Student: What is the target, and where does the binder sit on it?

Tutor: It is a nucleoside triphosphate pyrophosphatase from Hyphomicrobiales. The site spans a short exposed strand, a nearby helix and the surrounding loops.

Student: Here are the starting sequences.

Target: MATRAAARLILASQSASRQMLLRRAGVTFEALPADLDERAIEQSSSLVEASQIAALLAREKAKHVGRAHPEAYVIGADQTLGLGSKIFAKAESRAEARSQLKSMCGQTHELHSAVAVVRGESILFETLSSARMTVRPLTEAQIDAYLDLVGDAVMASVGGYQLEGAGVHLFEKIEGDYFTILGLPLLPLLGFLRGHGLAPLA

Binder, an 86-residue minibinder: GIQHLLSLKMIAEAEDEVEEVAKEEAEEMVENAKDELDDGDEIIATIKVYLKGQTDKSLYYQLIATYKKGEDGSSSITYEFEKKEQ

Predicted structure:
Amino acid sequence: MATRAAARLILASQSASRQMLLRRAGVTFEALPADLDERAIEQSSSLVEASQIAALLAREKAKHVGRAHPEAYVIGADQTLGLGSKIFAKAESRAEARSQLKSMCGQTHELHSAVAVVRGESILFETLSSARMTVRPLTEAQIDAYLDLVGDAVMASVGGYQLEGAGVHLFEKIEGDYFTILGLPLLPLLGFLRGHGLAPLA
Amino acid sequence: GIQHLLSLKMIAEAEDEVEEVAKEEAEEMVENAKDELDDGDEIIATIKVYLKGQTDKSLYYQLIATYKKGEDGSSSITYEFEKKEQ
């Protein structure tokens, strides 16, 4: 049960998947963009591992929005993709997406989903959850058909897929929880939110 | 022609392998994307490589591979490799 007197909760994300997860969990929140230069933040850090980058960016997004809304609890989130020693960013073109998908064919990559909750600039909660994603050994024709099927959505998420949509067709095996793959370590986040009166069934 | 920009970050285990692994990866990225090109297009693949365990992350290596698909059906690839500071 959501509390009517609960403090303001903000999700610092424009991700449709993250918003859907919280909304369907019955959480009352406001979504605002985290308008910051993620590349500059990543480049100025000492971190190069995919999971550490996700944690850093989740924290920085929450803090950025939290500075503008010091009274609110602010959720920041980020997801990174590692394939062995390689770290993929979101594709910016069909050609880049095709290259990334071919690299992942028949391989297992990892998704790292991080969340941070701040109030003001104080970090109150952080967690990271990972999933292992084994892609089918797709043919070139199947990859091209997938790109045609999803169009510009291929650029909306790291890896070129949304598991809740047509991206499900890419996979032979999935190891990890569904929420992590969609971009939030939702169960631990909800545990924190309940302890602060910000989620149902406290 | 259209320029198709590809990028990758990776971690290498040792400095003496950086250029080789970056070049191998750039070749794979180009191979995986070149069927998207029309004659006259090119791919610019930028690979940033960090050494595992390196403490000064303002330092990285960069390989830029430029693949050109000529109007006449010919193709070429060139490489630029250097140590960078940011």

How do they meet?

Tutor: The binder's first strand pairs with the target's backbone at S85 and I87, and its helix lies against the target helix running through R94 to S103. The structures and binding effects we discuss are all calculated, and only experiments could confirm them. Each variant is compared with the baseline, the best design up to that point.

Student: What does L5N do? The leucine, in the binder's first strand, only grazes target E96.

Tutor: It is predicted to improve binding, so N5 enters the baseline. The asparagine makes the same marginal contact, which leaves the gain unexplained.

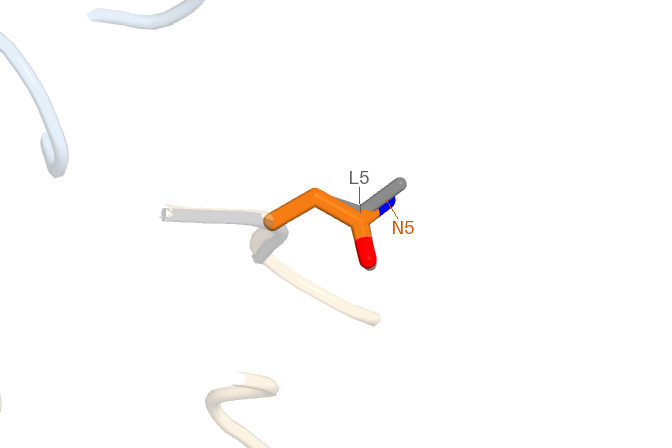
L5N, with the old side chain in gray and the new one in orange; target residues, blue in these close-ups, are too distant to appear here. Here and below, any dashes link polar atoms that lie close in one sampled model; the text counts only contacts that most of the models share.

Student: Along that strand, binder L8 rests against target K86 and F88. How does L8Y fare?

Tutor: It ranks far lower. Tyrosine reaches the same residues, but binder K9 loses its side-chain contact with target I87, and binder M10 leaves target K86. The larger ring may be hard to accommodate in this setting.

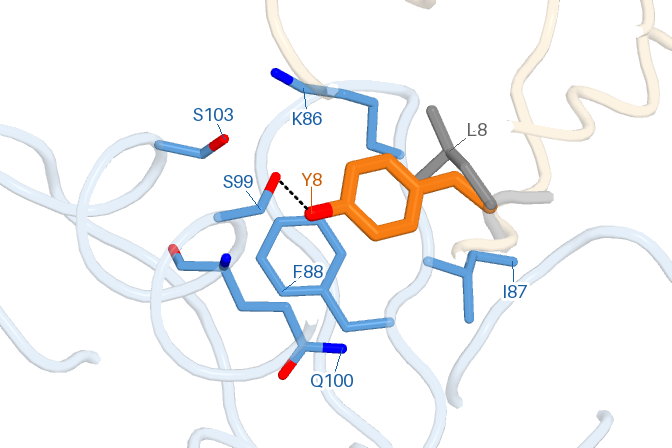
L8Y with target K86, I87, F88, S99, Q100 and S103.

Student: What about L6I+K57H? Binder L6 touches target E96, while K57, in the third strand, lies against the target's loop residues S45 and S46.

Tutor: The pair is predicted to impair binding. I6 still touches E96, and H57 hydrogen-bonds to the backbone of target S46 while contacting V48. That new bond does not make for a better design, and we cannot tell which replacement is responsible.

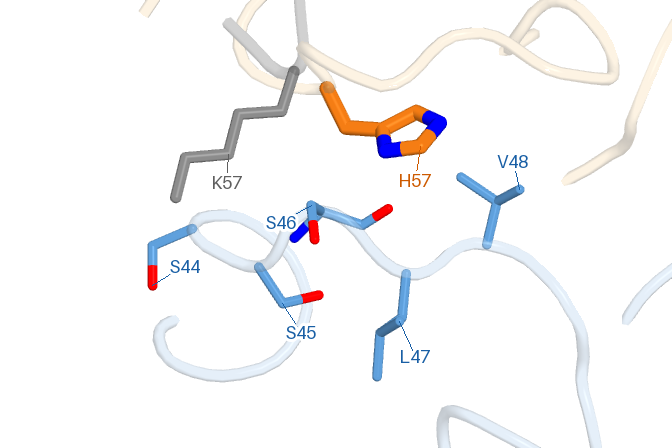
K57H beside the target stretch from S44 to V48.

Student: E36, in the binder's helix, lies against target R94, A95 and R98 and forms salt bridges with both arginines, though it is also near the acidic D144. What happens with E36H?

Tutor: This variant ranks lower. Histidine holds no lasting contact with the target, and other contacts rearrange, with both gains and losses. A mostly neutral ring probably cannot stand in for a carboxylate between arginines.

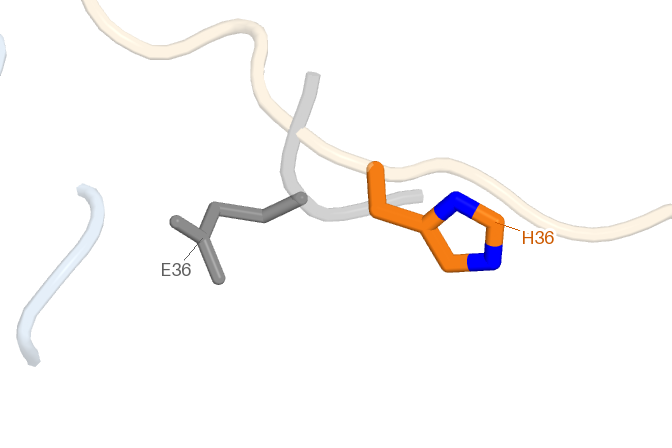
E36H, with the old binder overlaid on the new pose and no target residue near enough to show.

Student: Back in the first strand, binder H4 sits against target A95. And H4R?

Tutor: Predicted binding suffers greatly. Arginine still touches A95, so the contacts offer little explanation. One possibility is that a positive charge is unwelcome near the helix bearing target R94 and R98.

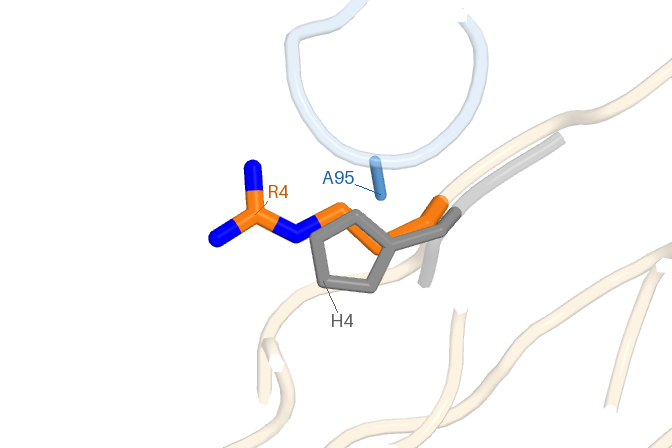
H4R next to target A95.

Student: The binder's helical E25 leans on target K86 and forms a salt bridge with it. What comes of E25A?

Tutor: It is predicted to impair binding. Alanine is short and uncharged and has no stable contact with the target, so the missing salt bridge is the likely cost.

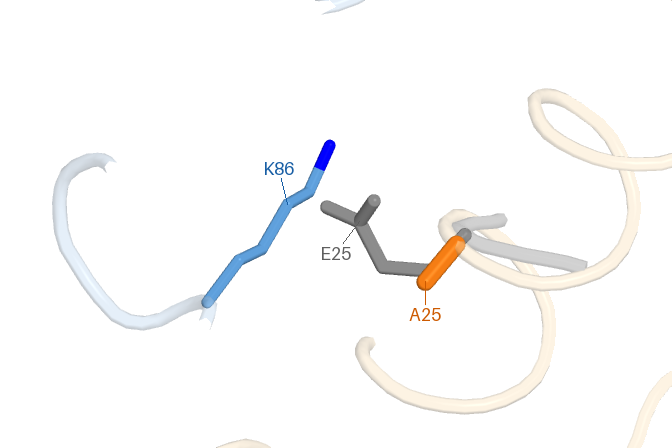
E25A and target K86.

Student: Suppose we take L6F+L8Y. In the baseline, binder L6 meets target E96, and L8 meets K86 and F88.

Tutor: Together they rank higher, and both join the baseline. The pose shifts. F6 spreads across target A95, E96 and S99, Y8 stays against K86 and F88, and binder M29 now nestles against target F88 and S99.

Since L8Y alone ranks far lower, F6 makes the difference when tyrosine is present, perhaps by covering more of the target helix and settling the binder where Y8 fits. Without L6F alone, we cannot say whether Y8 helps. The K9 and M10 contacts lost with L8Y are lost here too, so their loss cannot by itself explain that earlier drop.

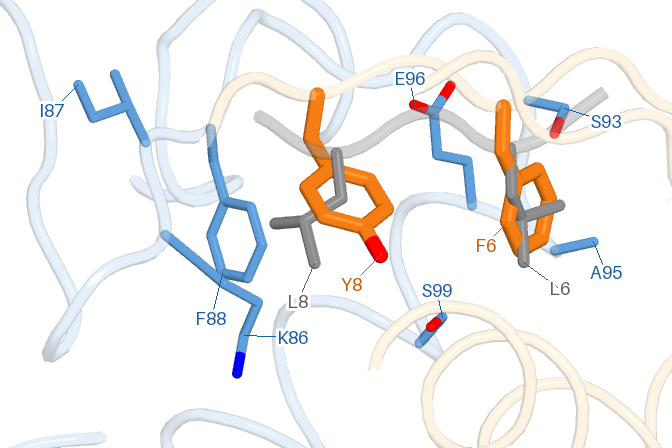
L6F+L8Y with target K86, I87, F88, S93, A95, E96 and S99.

Student: With binder F6 now covering target A95, E96 and S99, what does F6W do?

Tutor: Tryptophan ranks lower. It covers the same residues, but its neighbors give way: binder H4 leaves target A95, S7 loses its backbone hydrogen bond to target E96, and Y8 leaves target F88. The bulkier ring seems to push the strand out of place.

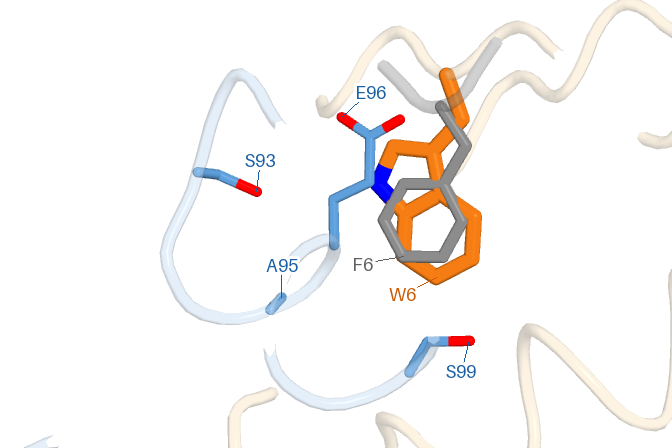
F6W with target S93, A95, E96 and S99.

Student: N32, in the binder's helix, contacts target S99 and K102 and hydrogen-bonds to S103. How about N32Q?

Tutor: That is predicted to impair binding severely. No reliable pose emerges, so there are no new contacts to interpret. Glutamine has the same amide on a longer arm, which suggests that reach matters where these helices meet.

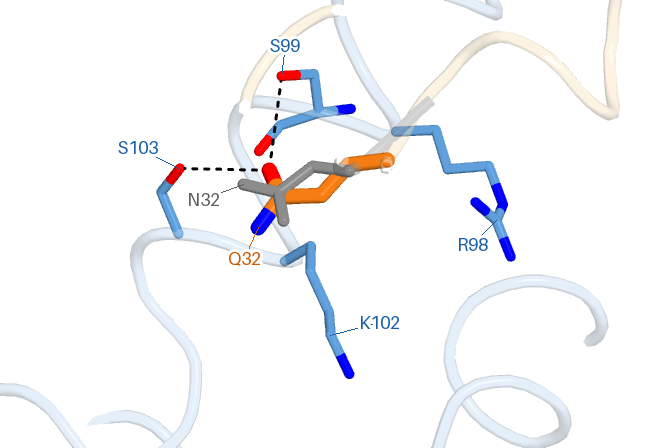
N32Q with target R98, S99, K102 and S103.

Student: Binder E25 still has its salt bridge to target K86. What is the effect of E25D?

Tutor: It ranks higher, and D25 is carried forward. Aspartate keeps the salt bridge and also fits against K86. Elsewhere, binder N32 gains a hydrogen bond to the backbone of target S99, and binder Y60 gains one to target Q43. Taken with E25A, this suggests that the negative charge matters and that the shorter acid suits the current pose.

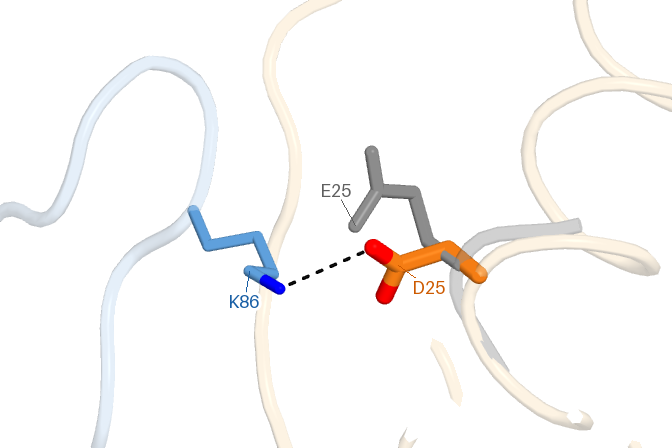
E25D and target K86.

Student: Binder D35, on the helix, sits near a like charge, target E140. What does D35R change?

Tutor: Predicted binding is essentially unchanged, so D35 stays. Arginine forms salt bridges with target E140 and D144, but it also lies against the positive R98. Attraction and repulsion may roughly cancel on this patch of mixed charge.

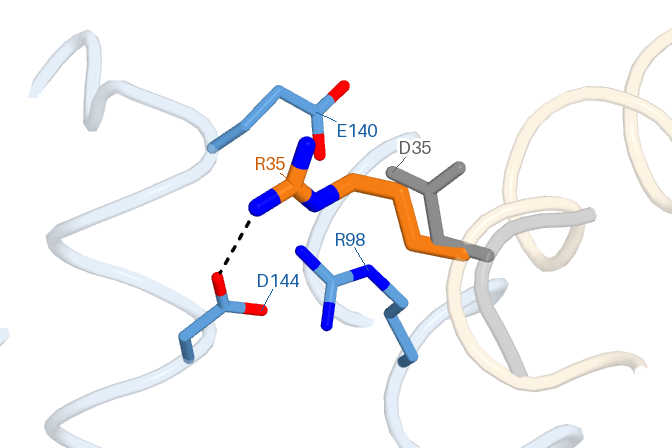
D35R with target R98, E140 and D144.

Student: And F6Y, where the binder's phenylalanine lies over target A95, E96 and S99?

Tutor: It ranks far lower, and the binder's placement becomes too uncertain to read. Only a hydroxyl is added, so perhaps the ring's tip has no room for it or no hydrogen-bond partner. A tight fit would agree with the tryptophan result.

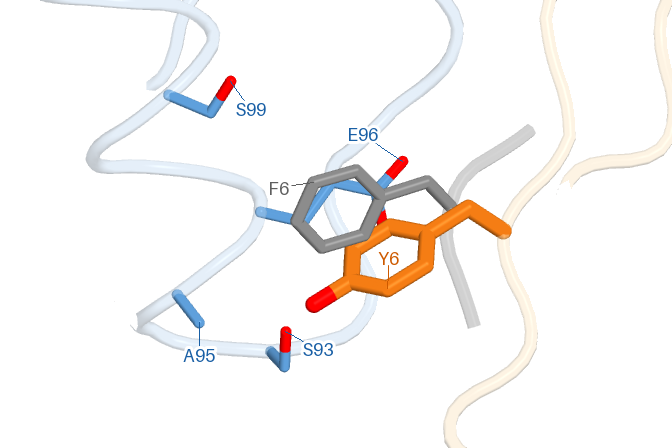
F6Y with target S93, A95, E96 and S99.

Student: What if D35P replaces the binder aspartate near target E140?

Tutor: The ranking is about level, and the baseline is kept. Proline touches target R98 and removes the like-charge pairing. Binder N32 gains a backbone hydrogen bond to R98, while binder E36 loses its salt bridge to that arginine. These may offset one another, and position 35 appears tolerant.

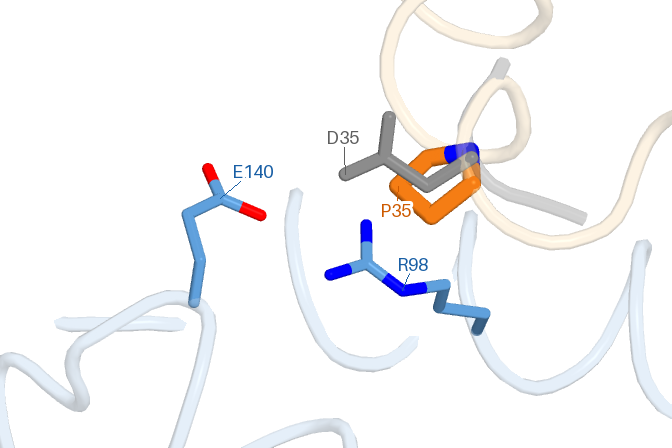
D35P with target R98 and E140.

Student: Consider K48Q+Y60I. Binder K48, in the second strand, just brushes target E42 and Q43, and Y60, in the third, hydrogen-bonds to Q43.

Tutor: They make little difference to predicted binding, and neither is adopted. Q48 only skims target Q43, and I60 has no persistent contact. The Y60 hydrogen bond looks dispensable, although opposing effects of the two replacements could be hidden.

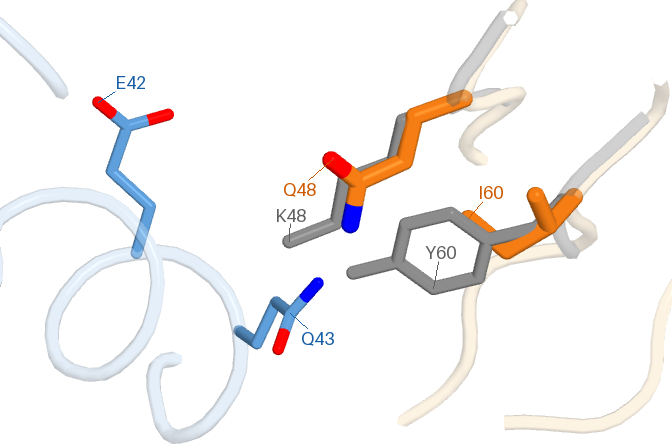
K48Q+Y60I with target E42 and Q43.

Student: In a binder loop, T55 rests on target S46. How does T55S compare?

Tutor: It ranks about the same, so threonine remains. Serine, lacking the methyl group, hardly reaches S46, and binder M29 loses contact with target Q100. This loop contact probably contributes little.

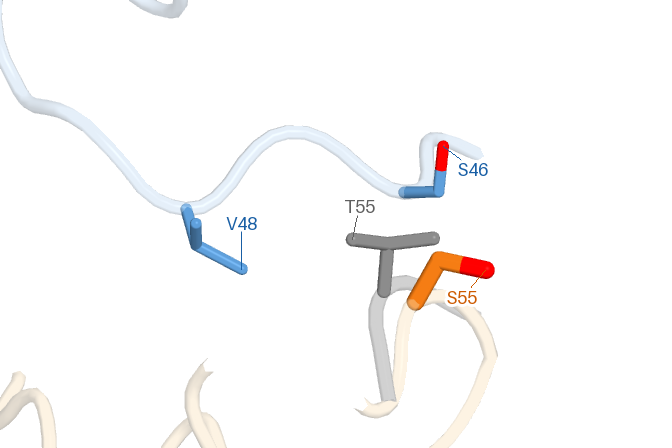
T55S with target S46 and V48.

Student: The binder's helical A33 faces target A95. What does A33L do?

Tutor: It is predicted to impair binding sharply. Leucine touches target A95 and S99, while binder F6 loses both of them and binder M29 loses target Q100. The larger side chain appears to intrude on the space that F6 occupies.

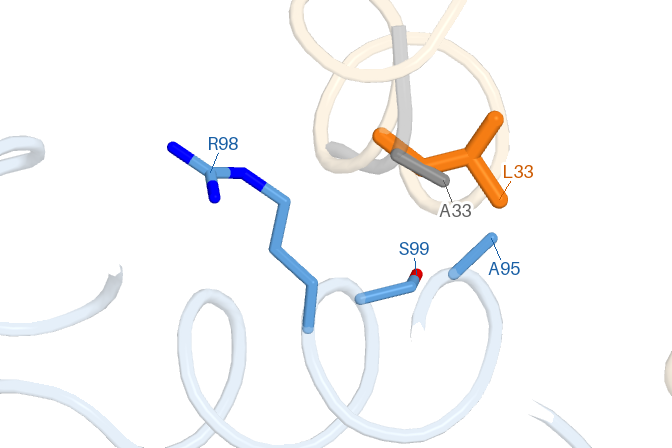
A33L with target A95, R98 and S99.

Student: Which design comes out best overall?

Tutor: The one carrying L5N+L6F+L8Y+E25D. It ranks far higher than the start, and its interface is predicted with confidence.

Final binder: GIQHNFSYKMIAEAEDEVEEVAKEDAEEMVENAKDELDDGDEIIATIKVYLKGQTDKSLYYQLIATYKKGEDGSSSITYEFEKKEQ

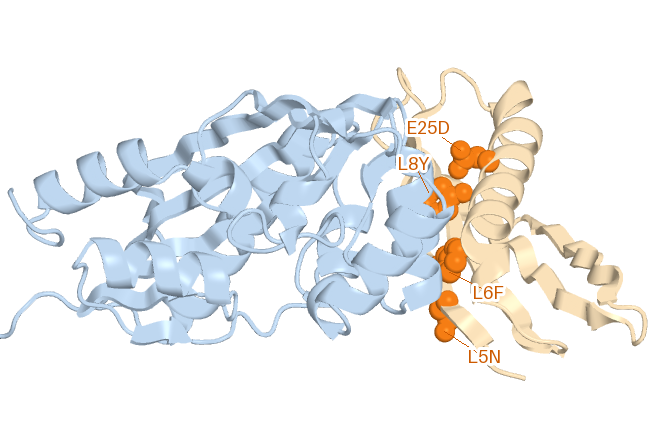
The whole final complex, with the target in pale blue, the binder in pale orange and the side chains that differ from the start as orange spheres.

Student: So what does this target want from a binder?

Tutor: The predictions favor a strand whose K9 and I11 pair with the target's backbone at I87 and S85, beside a closely fitted cover for target A95, E96 and S99. That cover works best with phenylalanine at binder position 6, tested alongside Y8, and a small alanine at 33, with M29 against target F88 and S99. They also favor histidine over arginine at 4, asparagine over glutamine at 32, and, for unclear reasons, asparagine over leucine at 5.

Acids are favored opposite the target's basic residues: aspartate at binder position 25 for K86, and glutamate at 36 for R94 and R98. Binder positions 35, 48, 55 and 60 tolerate the replacements tried, without predicted gain. The things to avoid are removing those acids, adding bulk at 32 or 33, going beyond phenylalanine at 6, and introducing Y8 while position 6 is still leucine.